Refining a minibinder against a cyanobacterial PIN domain protein

The starting design is a 70-residue minibinder that lays two helices against its target, a PIN domain nucleic acid-binding protein from Cyanobacteriota. Every structure and binding effect here is computed, not measured.

Target sequence: MLSRNGTILDATALIDFRYLDEWEWLQRHYQPLYIAQEVLDSDHLEQSTQETAKKYLIPLSLETEEMFASFLEFGNKAPLLSEADRSTLVLARHQLLLCASDDNLVVKICQEYGIAYIRTLRLLTEMVQTGHKSKIEVKKMADLLIQERGKHIRSSILTNWYNELGK

Starting binder: SDLSPEEREQLRLATPLAPGGVRMQRRIVARARARGDSPAAVRRTARNMLELMKQSLRENGFPELIPLVQ

Folding the sequences together gives this model.
């Protein structure tokens, strides 16, 4: 939740916000918004999602030997991380960015390295807490992510999130 | 290269250094050129990153794969 020098989104958060279409709220509360160049260059990203990223996000690139050393370190620590995910983590670490991600492996590395992170359900909670959306509206938005994006959220996590929103 | 296909797959799965590290090293070198770094500085950066890759292979138990990092 602590924003230091801005927020970097990985592919999971980018895709979530493509469906949510809440970019103005995100910019107002979490600016500047960044994306790793390797996410933009990923073969797995739909063209429309790439276009959305270019519209709302500032691309960042790994440029130094120190960042390269971290890129190698994250790859050895978590071999299943993609090059895009490793780049996102390197940039978050070295530029002190809030890492917006719902990828469990990315979040695990954030926790191990003390990288600030935020998941999408927490961002939906923040929309309620800032007066942007009602509790009913963010529940519909979470349902949209599950149904339209195909996002998997464990039922226990979703139930706890509903309860934490409060009545 | 004297690695079998199976050994190459193990390199790909166990250490993302071979293809991913080389790709990233090339990207960083290209960015250094694009921002106007001198050719000598670019060559030094490239060499330093190759040495980082070799050191990572050593430290992570893959010294036999160091010749593949060129």
């Amino acid at each position: 939740m602590l924003s230091r020098n801005g927020t970097i989104l990985d592919a999971t958060a980018l895709i979530d916000f493509r469906y949510l279409d809440e970019w103005e709220w995100l910019q107002r509360h979490y600016q500047p918004l960044y994306i790793a160049q390797e996410v933009l260059d990923s073969d797995h990203l739909e063209q429309s999602t790439q276009e959305t990223a270019k519209k709302y996000l500032i691309p960042l690139s790994l440029e130094t030997e120190e960042m390269f050393a971290s890129f190698l370190e994250f790859g050895n620590k978590a071999p299943l991380l993609s090059e895009a995910d490793r780049s996102t983590l390197v940039l978050a670490r070295h530029q002190l960015l809030l890492c917006a991600s719902d990828d469990n492996l990315v979040v695990k590395i954030c926790q191990e390295y003390g990288i600030a992170y935020i998941r999408t359900l927490r961002l939906l909670t923040e929309m309620v807490q800032t007066g942007h959306k009602s509790k009913i509206e963010v529940k519909k938005m979470a349902d949209l992510l599950i149904q339209e994006r195909g996002k998997h959220i464990r039922s226990s996590i979703l139930t706890n999130w509903y309860n934490e929103l409060g009545k | 290269s004297d690695l079998s296909p199976e050994e190459r797959e193990q390199l790909r799965l166990a250490t993302p250094l071979a293809p991913g590290g080389v790709r990233m090293q090339r990207r960083i070198v290209a960015r250094a050129r694009a921002r106007g770094d001198s050719p000598a500085a670019v060559r030094r950066t490239a060499r330093n990153m190759l040495e980082l890759m070799k050191q990572s292979l050593r430290e992570n138990g893959f010294p036999e794969l160091i010749p593949l990092v060129q």

The binder's first helix sets Met24 and Ile28 against a hydrophobic patch around target Leu62 and Phe68, while its arginines pair with nearby acids. The second helix lies along target Glu65, Phe68, Leu72 and Asn76. All mutations are in the binder, and each mutant is compared with its parent, the best design so far.

1. Asn60, on the second helix, rests against target Asn76. If the budget covers only mutants that improve binding, does Asn60His qualify? It doesn't; predicted binding is flat, and the parent stays. Histidine rests against the same residue, apparently doing much the same job.

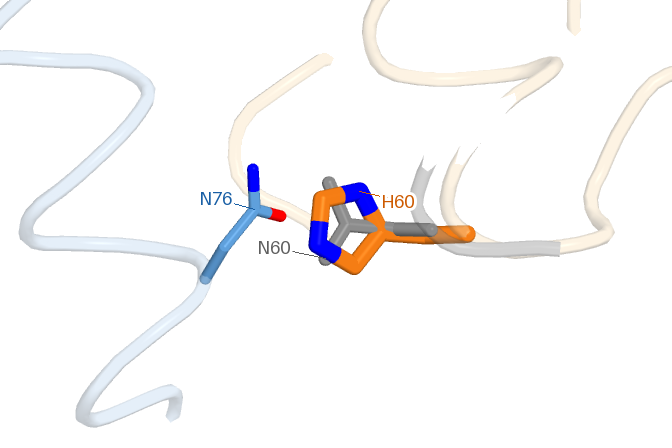
Asn60His beside target Asn76, with the old side chain gray, the new one orange and the target residue blue. Dashes in these pictures mark polar contacts in a single prediction; the text follows the consensus of the predictions, so the two can differ.

2. Arg27, on the first helix, forms salt bridges with target Glu38 and Asp41. What does Arg27Tyr do to the strength of the complex? It is predicted to weaken it. Tyrosine touches and hydrogen-bonds to target Ser61, but both bridges vanish, and binder Arg31 switches from target Glu38 to Glu63. A neutral ring is probably a poor substitute for a positive charge among these acids.

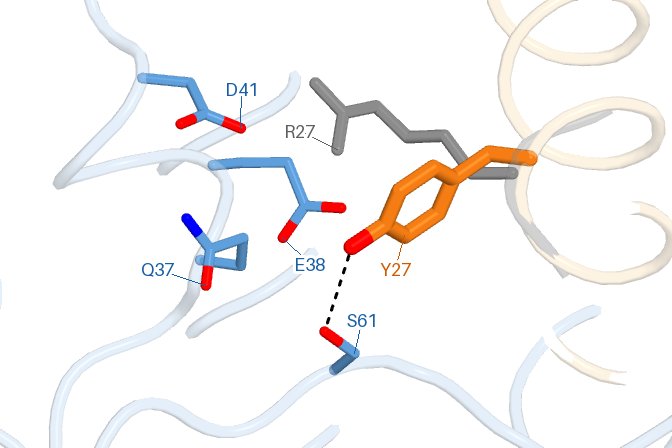
Arg27Tyr with target Gln37, Glu38, Asp41 and Ser61.

3. Met24, on the first helix, nestles among target Glu38, Leu62, Phe68 and Phe71. Is Met24Ile beneficial, detrimental or neutral? Strongly detrimental, by prediction. Isoleucine keeps those neighbours, but binder Arg31 loses its links to target Glu38 and the Leu62 backbone. A side chain that branches near the backbone may fit less well than flexible methionine.

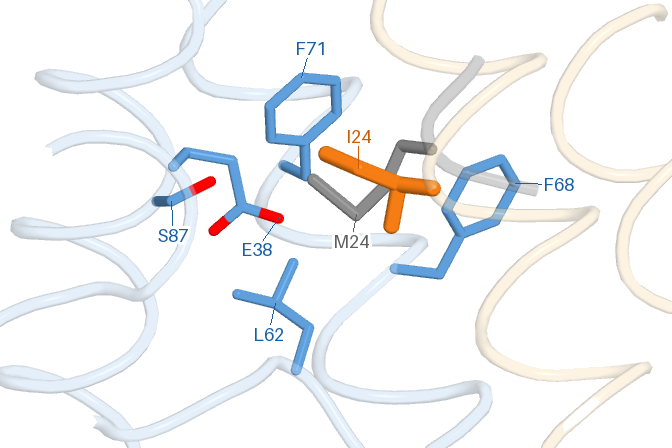
Met24Ile with target Glu38, Leu62, Phe68 and Phe71.

4. Arg31, further along that helix, pairs with target Glu38 and hydrogen-bonds to Ser61 and the Leu62 backbone. Is Arg31Lys a good idea or a bad one? A bad one; modelled binding drops. Lysine still touches target Ser61 but pairs with Glu63 and gives up those hydrogen bonds. Its single amine probably cannot span the partners that arginine's broad guanidinium group reaches.

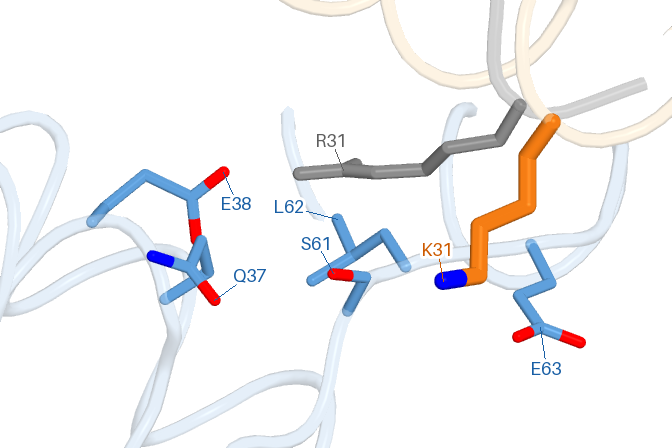
Arg31Lys with target Glu38, Ser61, Leu62 and Glu63.

5. Phe62 sits in a binder loop with no lasting target contact. Is Phe62Arg tolerated without loss of affinity? Yes, with predicted affinity about unchanged, so the parent stays. Arginine does not engage the target either, which likely explains why so large a chemical change matters so little.

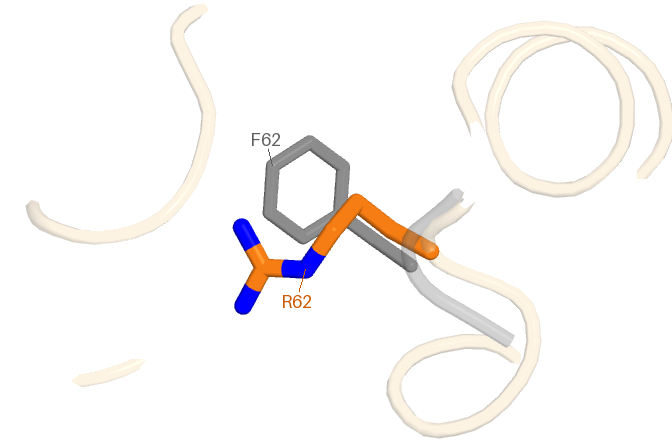
Phe62Arg, with no target residue near enough to draw.

6. Leu17, on the first helix, only grazes target Leu72 and Asn76. Does Leu17Ser earn a place by improving binding? It doesn't; computed binding is level, and leucine stays. Serine meets target Gly75 and hydrogen-bonds to Asn76, perhaps an even trade for a marginal nonpolar contact.

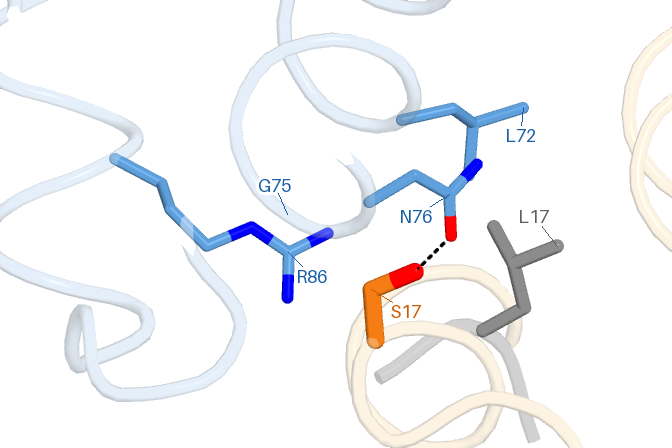
Leu17Ser with target Leu72, Gly75, Asn76 and Arg86.

7. On the first helix, Pro16 has no regular partner and Gly20 skims target Phe71, Glu83 and Arg86; on the second, Arg44 brushes target Glu65. What does Pro16Arg + Gly20Arg + Arg44His do to the complex? It greatly weakens it in the model. The binder shifts, and neither Arg16 nor His44 holds a contact. Arg20 hydrogen-bonds to the backbone of target Leu81 but comes close to target Arg86. Crowding and charge repulsion are plausible causes, though no one mutation can be singled out.

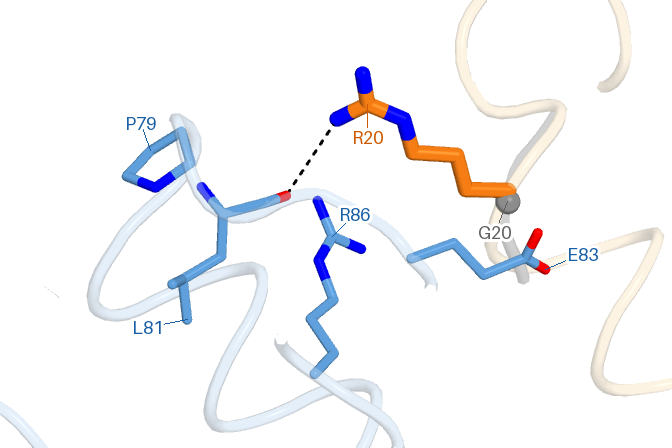
Gly20Arg with target Pro79, Leu81, Glu83 and Arg86.

8. Leu17 lightly touches target Leu72 and Asn76, Arg35 just reaches target Glu63, and Met53, on the second helix, lies against target Phe68 and Leu72. Which label fits Leu17Lys + Arg35Glu + Met53Lys: beneficial, detrimental or neutral? Severely detrimental, the prediction says. No reliable binding arrangement emerges, so there are no new contacts to read. Lysine on a hydrophobic patch and glutamate near another acid could both hurt, but the effects cannot be separated.

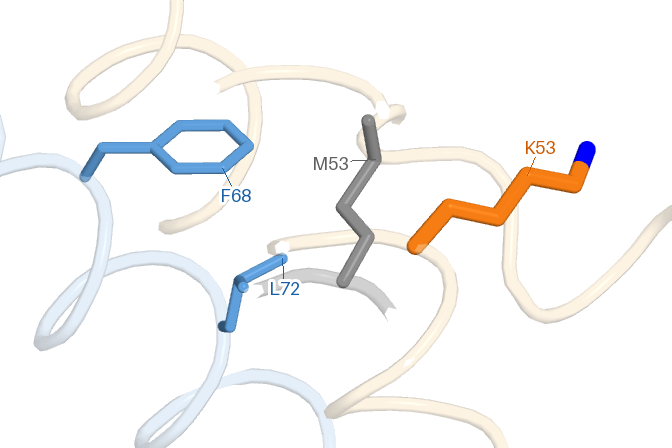
Met53Lys, laid onto the parent's pose, with target Phe68 and Leu72.

9. Gly20, lacking a side chain, scarcely meets target Phe71, Glu83 and Arg86. Is Gly20Ala a good or bad idea for binding? A good idea; predicted affinity rises, and this mutant becomes the parent. The new methyl group rests on target Glu83, while binder Leu13 gains contact with target Pro79 and binder Leu17 with target Asn76. Alanine probably fills a small gap, and it also favors a helix more than glycine does.

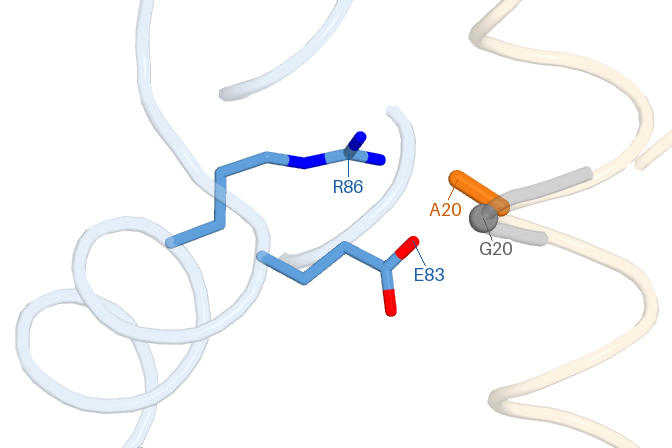
Gly20Ala with target Glu83 and Arg86.

10. In this parent, Leu17 lies against target Gly75 and Asn76. Is Leu17Ser tolerated here? No, predicted affinity is lost. Serine keeps only the Gly75 contact, without the hydrogen bond it makes in the earlier background. With Ala20 present, leucine seems better seated, so a previously neutral mutation now has a cost.

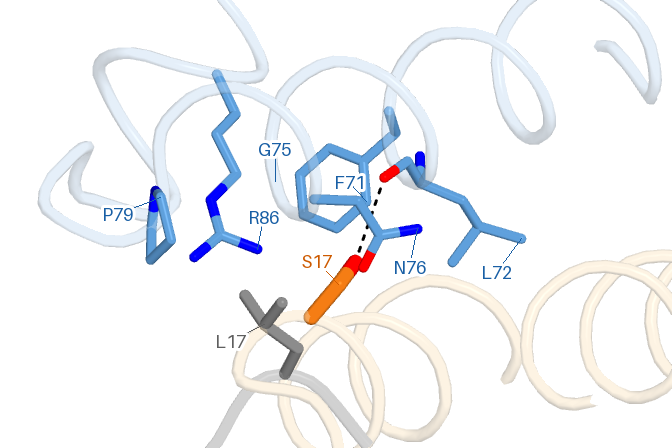
Leu17Ser with target Phe71, Gly75, Asn76 and Pro79.

11. Ser56, on the second helix, hydrogen-bonds to target Asn76. With room only for improvements, does Ser56His qualify? It doesn't; computed binding falls sharply. Histidine presses against target Leu72 and Asn76 without that bond, and binder Leu13 and Leu17 lose contacts with target Pro79, Gly75 and Asn76. The bulky ring may wedge this end of the interface apart.

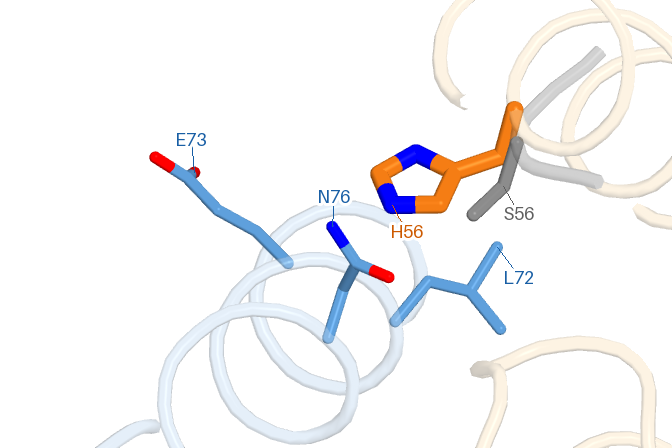
Ser56His with target Leu72, Glu73 and Asn76.

12. Ala32, on the first helix, has no persistent contact, while Ser56 hydrogen-bonds to target Asn76 and binder Asn60 leans on it. What does Ala32Arg + Ser56Asn + Asn60Gln do to the strength of the complex? It is predicted to strengthen it, and all three mutations pass into the new parent. Arg32 hydrogen-bonds to the backbone of target Glu63. Asn56 keeps the bond to target Asn76 while also reaching Leu72, and binder Gln60 still touches Asn76. Adding contacts while preserving that bond probably helps, although each mutation's share is unknown.

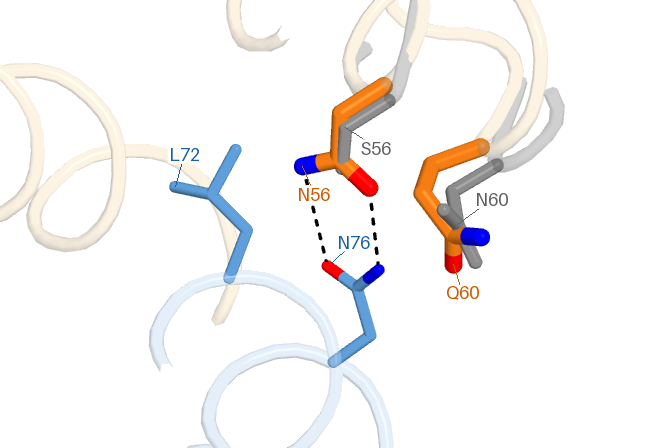
Ser56Asn + Asn60Gln with target Leu72 and Asn76.

13. Met49, on the second helix, sits against target Phe68. Would you call Met49Leu beneficial, detrimental or neutral? Detrimental, as modelled. Leucine touches target Glu65 as well as Phe68, but binder Ile28 and Arg31 slip off target Glu63, and binder Leu17 off target Pro79. The branched side chain may alter how the helices settle together.

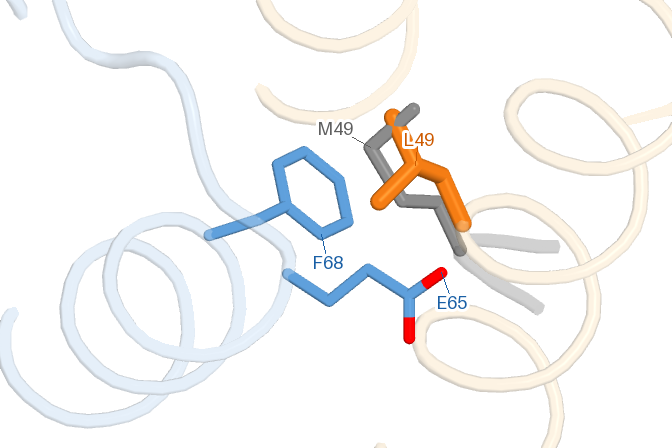
Met49Leu with target Glu65 and Phe68.

14. Gln25 meets target Phe68 from the first helix. Is Gln25His a good idea or a bad one? A bad one; expected binding drops. Histidine still meets Phe68, and some contacts form elsewhere, but binder Leu13 and Leu17 lose their hold around target Gly75 and Pro79. The stiffer ring may nudge the helix away there.

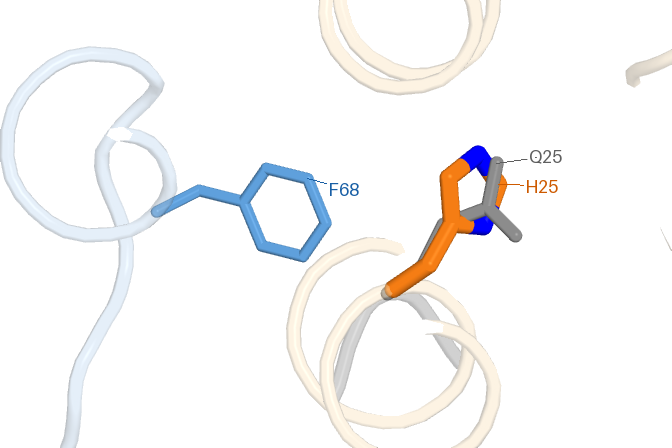
Gln25His with target Phe68.

15. Arg27 now lies along target Glu38 and forms a salt bridge with target Glu83. Is Arg27Thr tolerated without loss of affinity? No, computed affinity declines. Threonine hardly reaches Glu38, and the bridge is gone. Together with the tyrosine mutant, this suggests that the position needs both reach and positive charge.

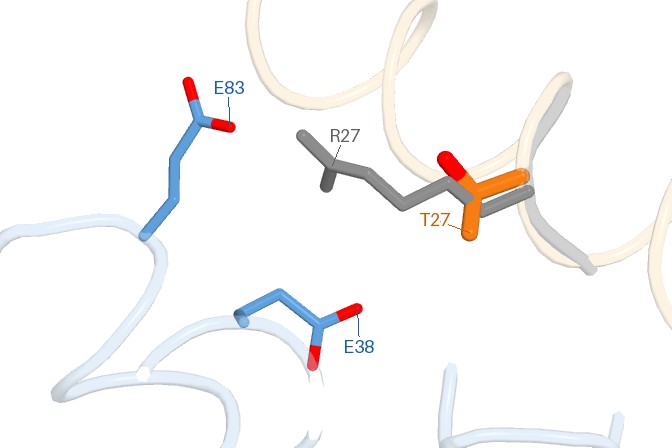
Arg27Thr with target Glu38 and Glu83.

16. Arg44 makes only glancing contact with target Glu65. Does Arg44Lys merit a budget reserved for better binders? It doesn't; predicted binding holds steady, and the parent stays. Lysine keeps the charge and the same faint contact, so this peripheral site probably contributes little.

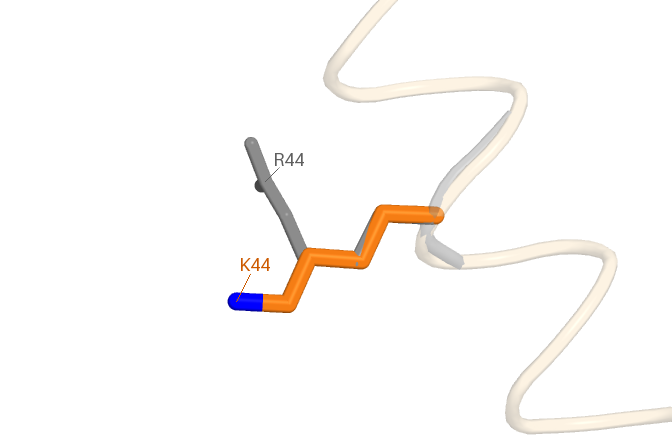
Arg44Lys, with no target residue near enough to draw.

17. Met24 still sits among target Glu38, Leu62, Phe68 and Phe71. What does Met24Tyr do to the complex? It greatly weakens predicted binding. Tyrosine keeps those neighbours and adds hydrogen bonds to target Ser87 and the Glu83 backbone, yet binder Arg27 and Arg31 both lose their grip on target Glu38. As with isoleucine, the likely problem is shape, which extra hydrogen bonds do not make up for.

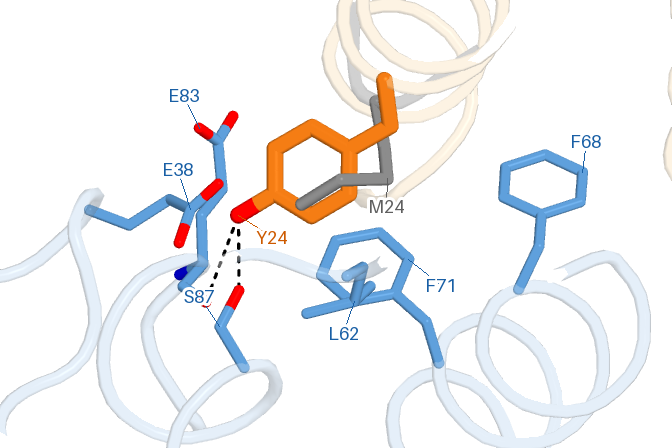
Met24Tyr with target Glu38, Leu62, Phe68, Phe71, Glu83 and Ser87.

The best design carries Gly20Ala + Ala32Arg + Ser56Asn + Asn60Gln. It is predicted to bind far better than the starting design, with a confidently modelled interface.

Final binder: SDLSPEEREQLRLATPLAPAGVRMQRRIVARRRARGDSPAAVRRTARNMLELMKQNLREQGFPELIPLVQ

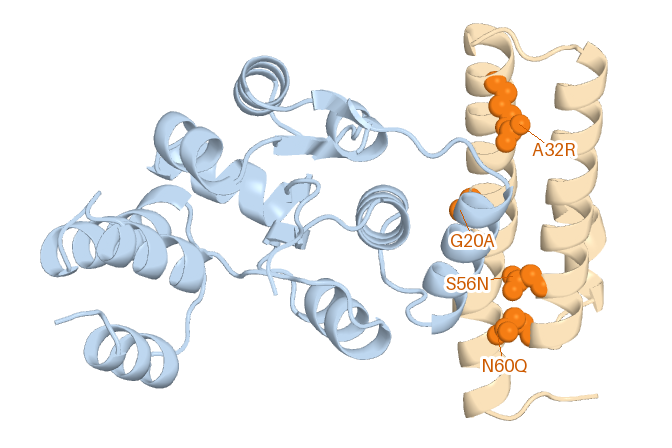
The final complex, with the target pale blue, the binder pale orange and side chains that differ from the start as orange spheres.

What does this target want from a binder? The predictions favor flexible hydrophobic side chains over its Leu62, Phe68, Phe71 and Leu72. Binder Met24, Met49 and Met53 cover that patch, helped by Ile28 and Gln25. Beside it, they favor arginines at binder positions 23, 27 and 31 to meet target Glu83 and Glu38, with binder Arg32 and Arg35 reaching target Glu63.

At the other end, the predictions favor a small alanine at binder position 20, leucines at 13 and 17 against target Pro79, and a compact polar residue at 56 that hydrogen-bonds to target Asn76. Binder positions 44, 60 and 62 accept the single changes tried. The changes to avoid, by prediction, are branching at 24 or 49, rings at 24, 25 or 56, and loss of arginine at 27 or 31. Positive charges at 20 or 53 also look risky, though that evidence comes only from combined mutations.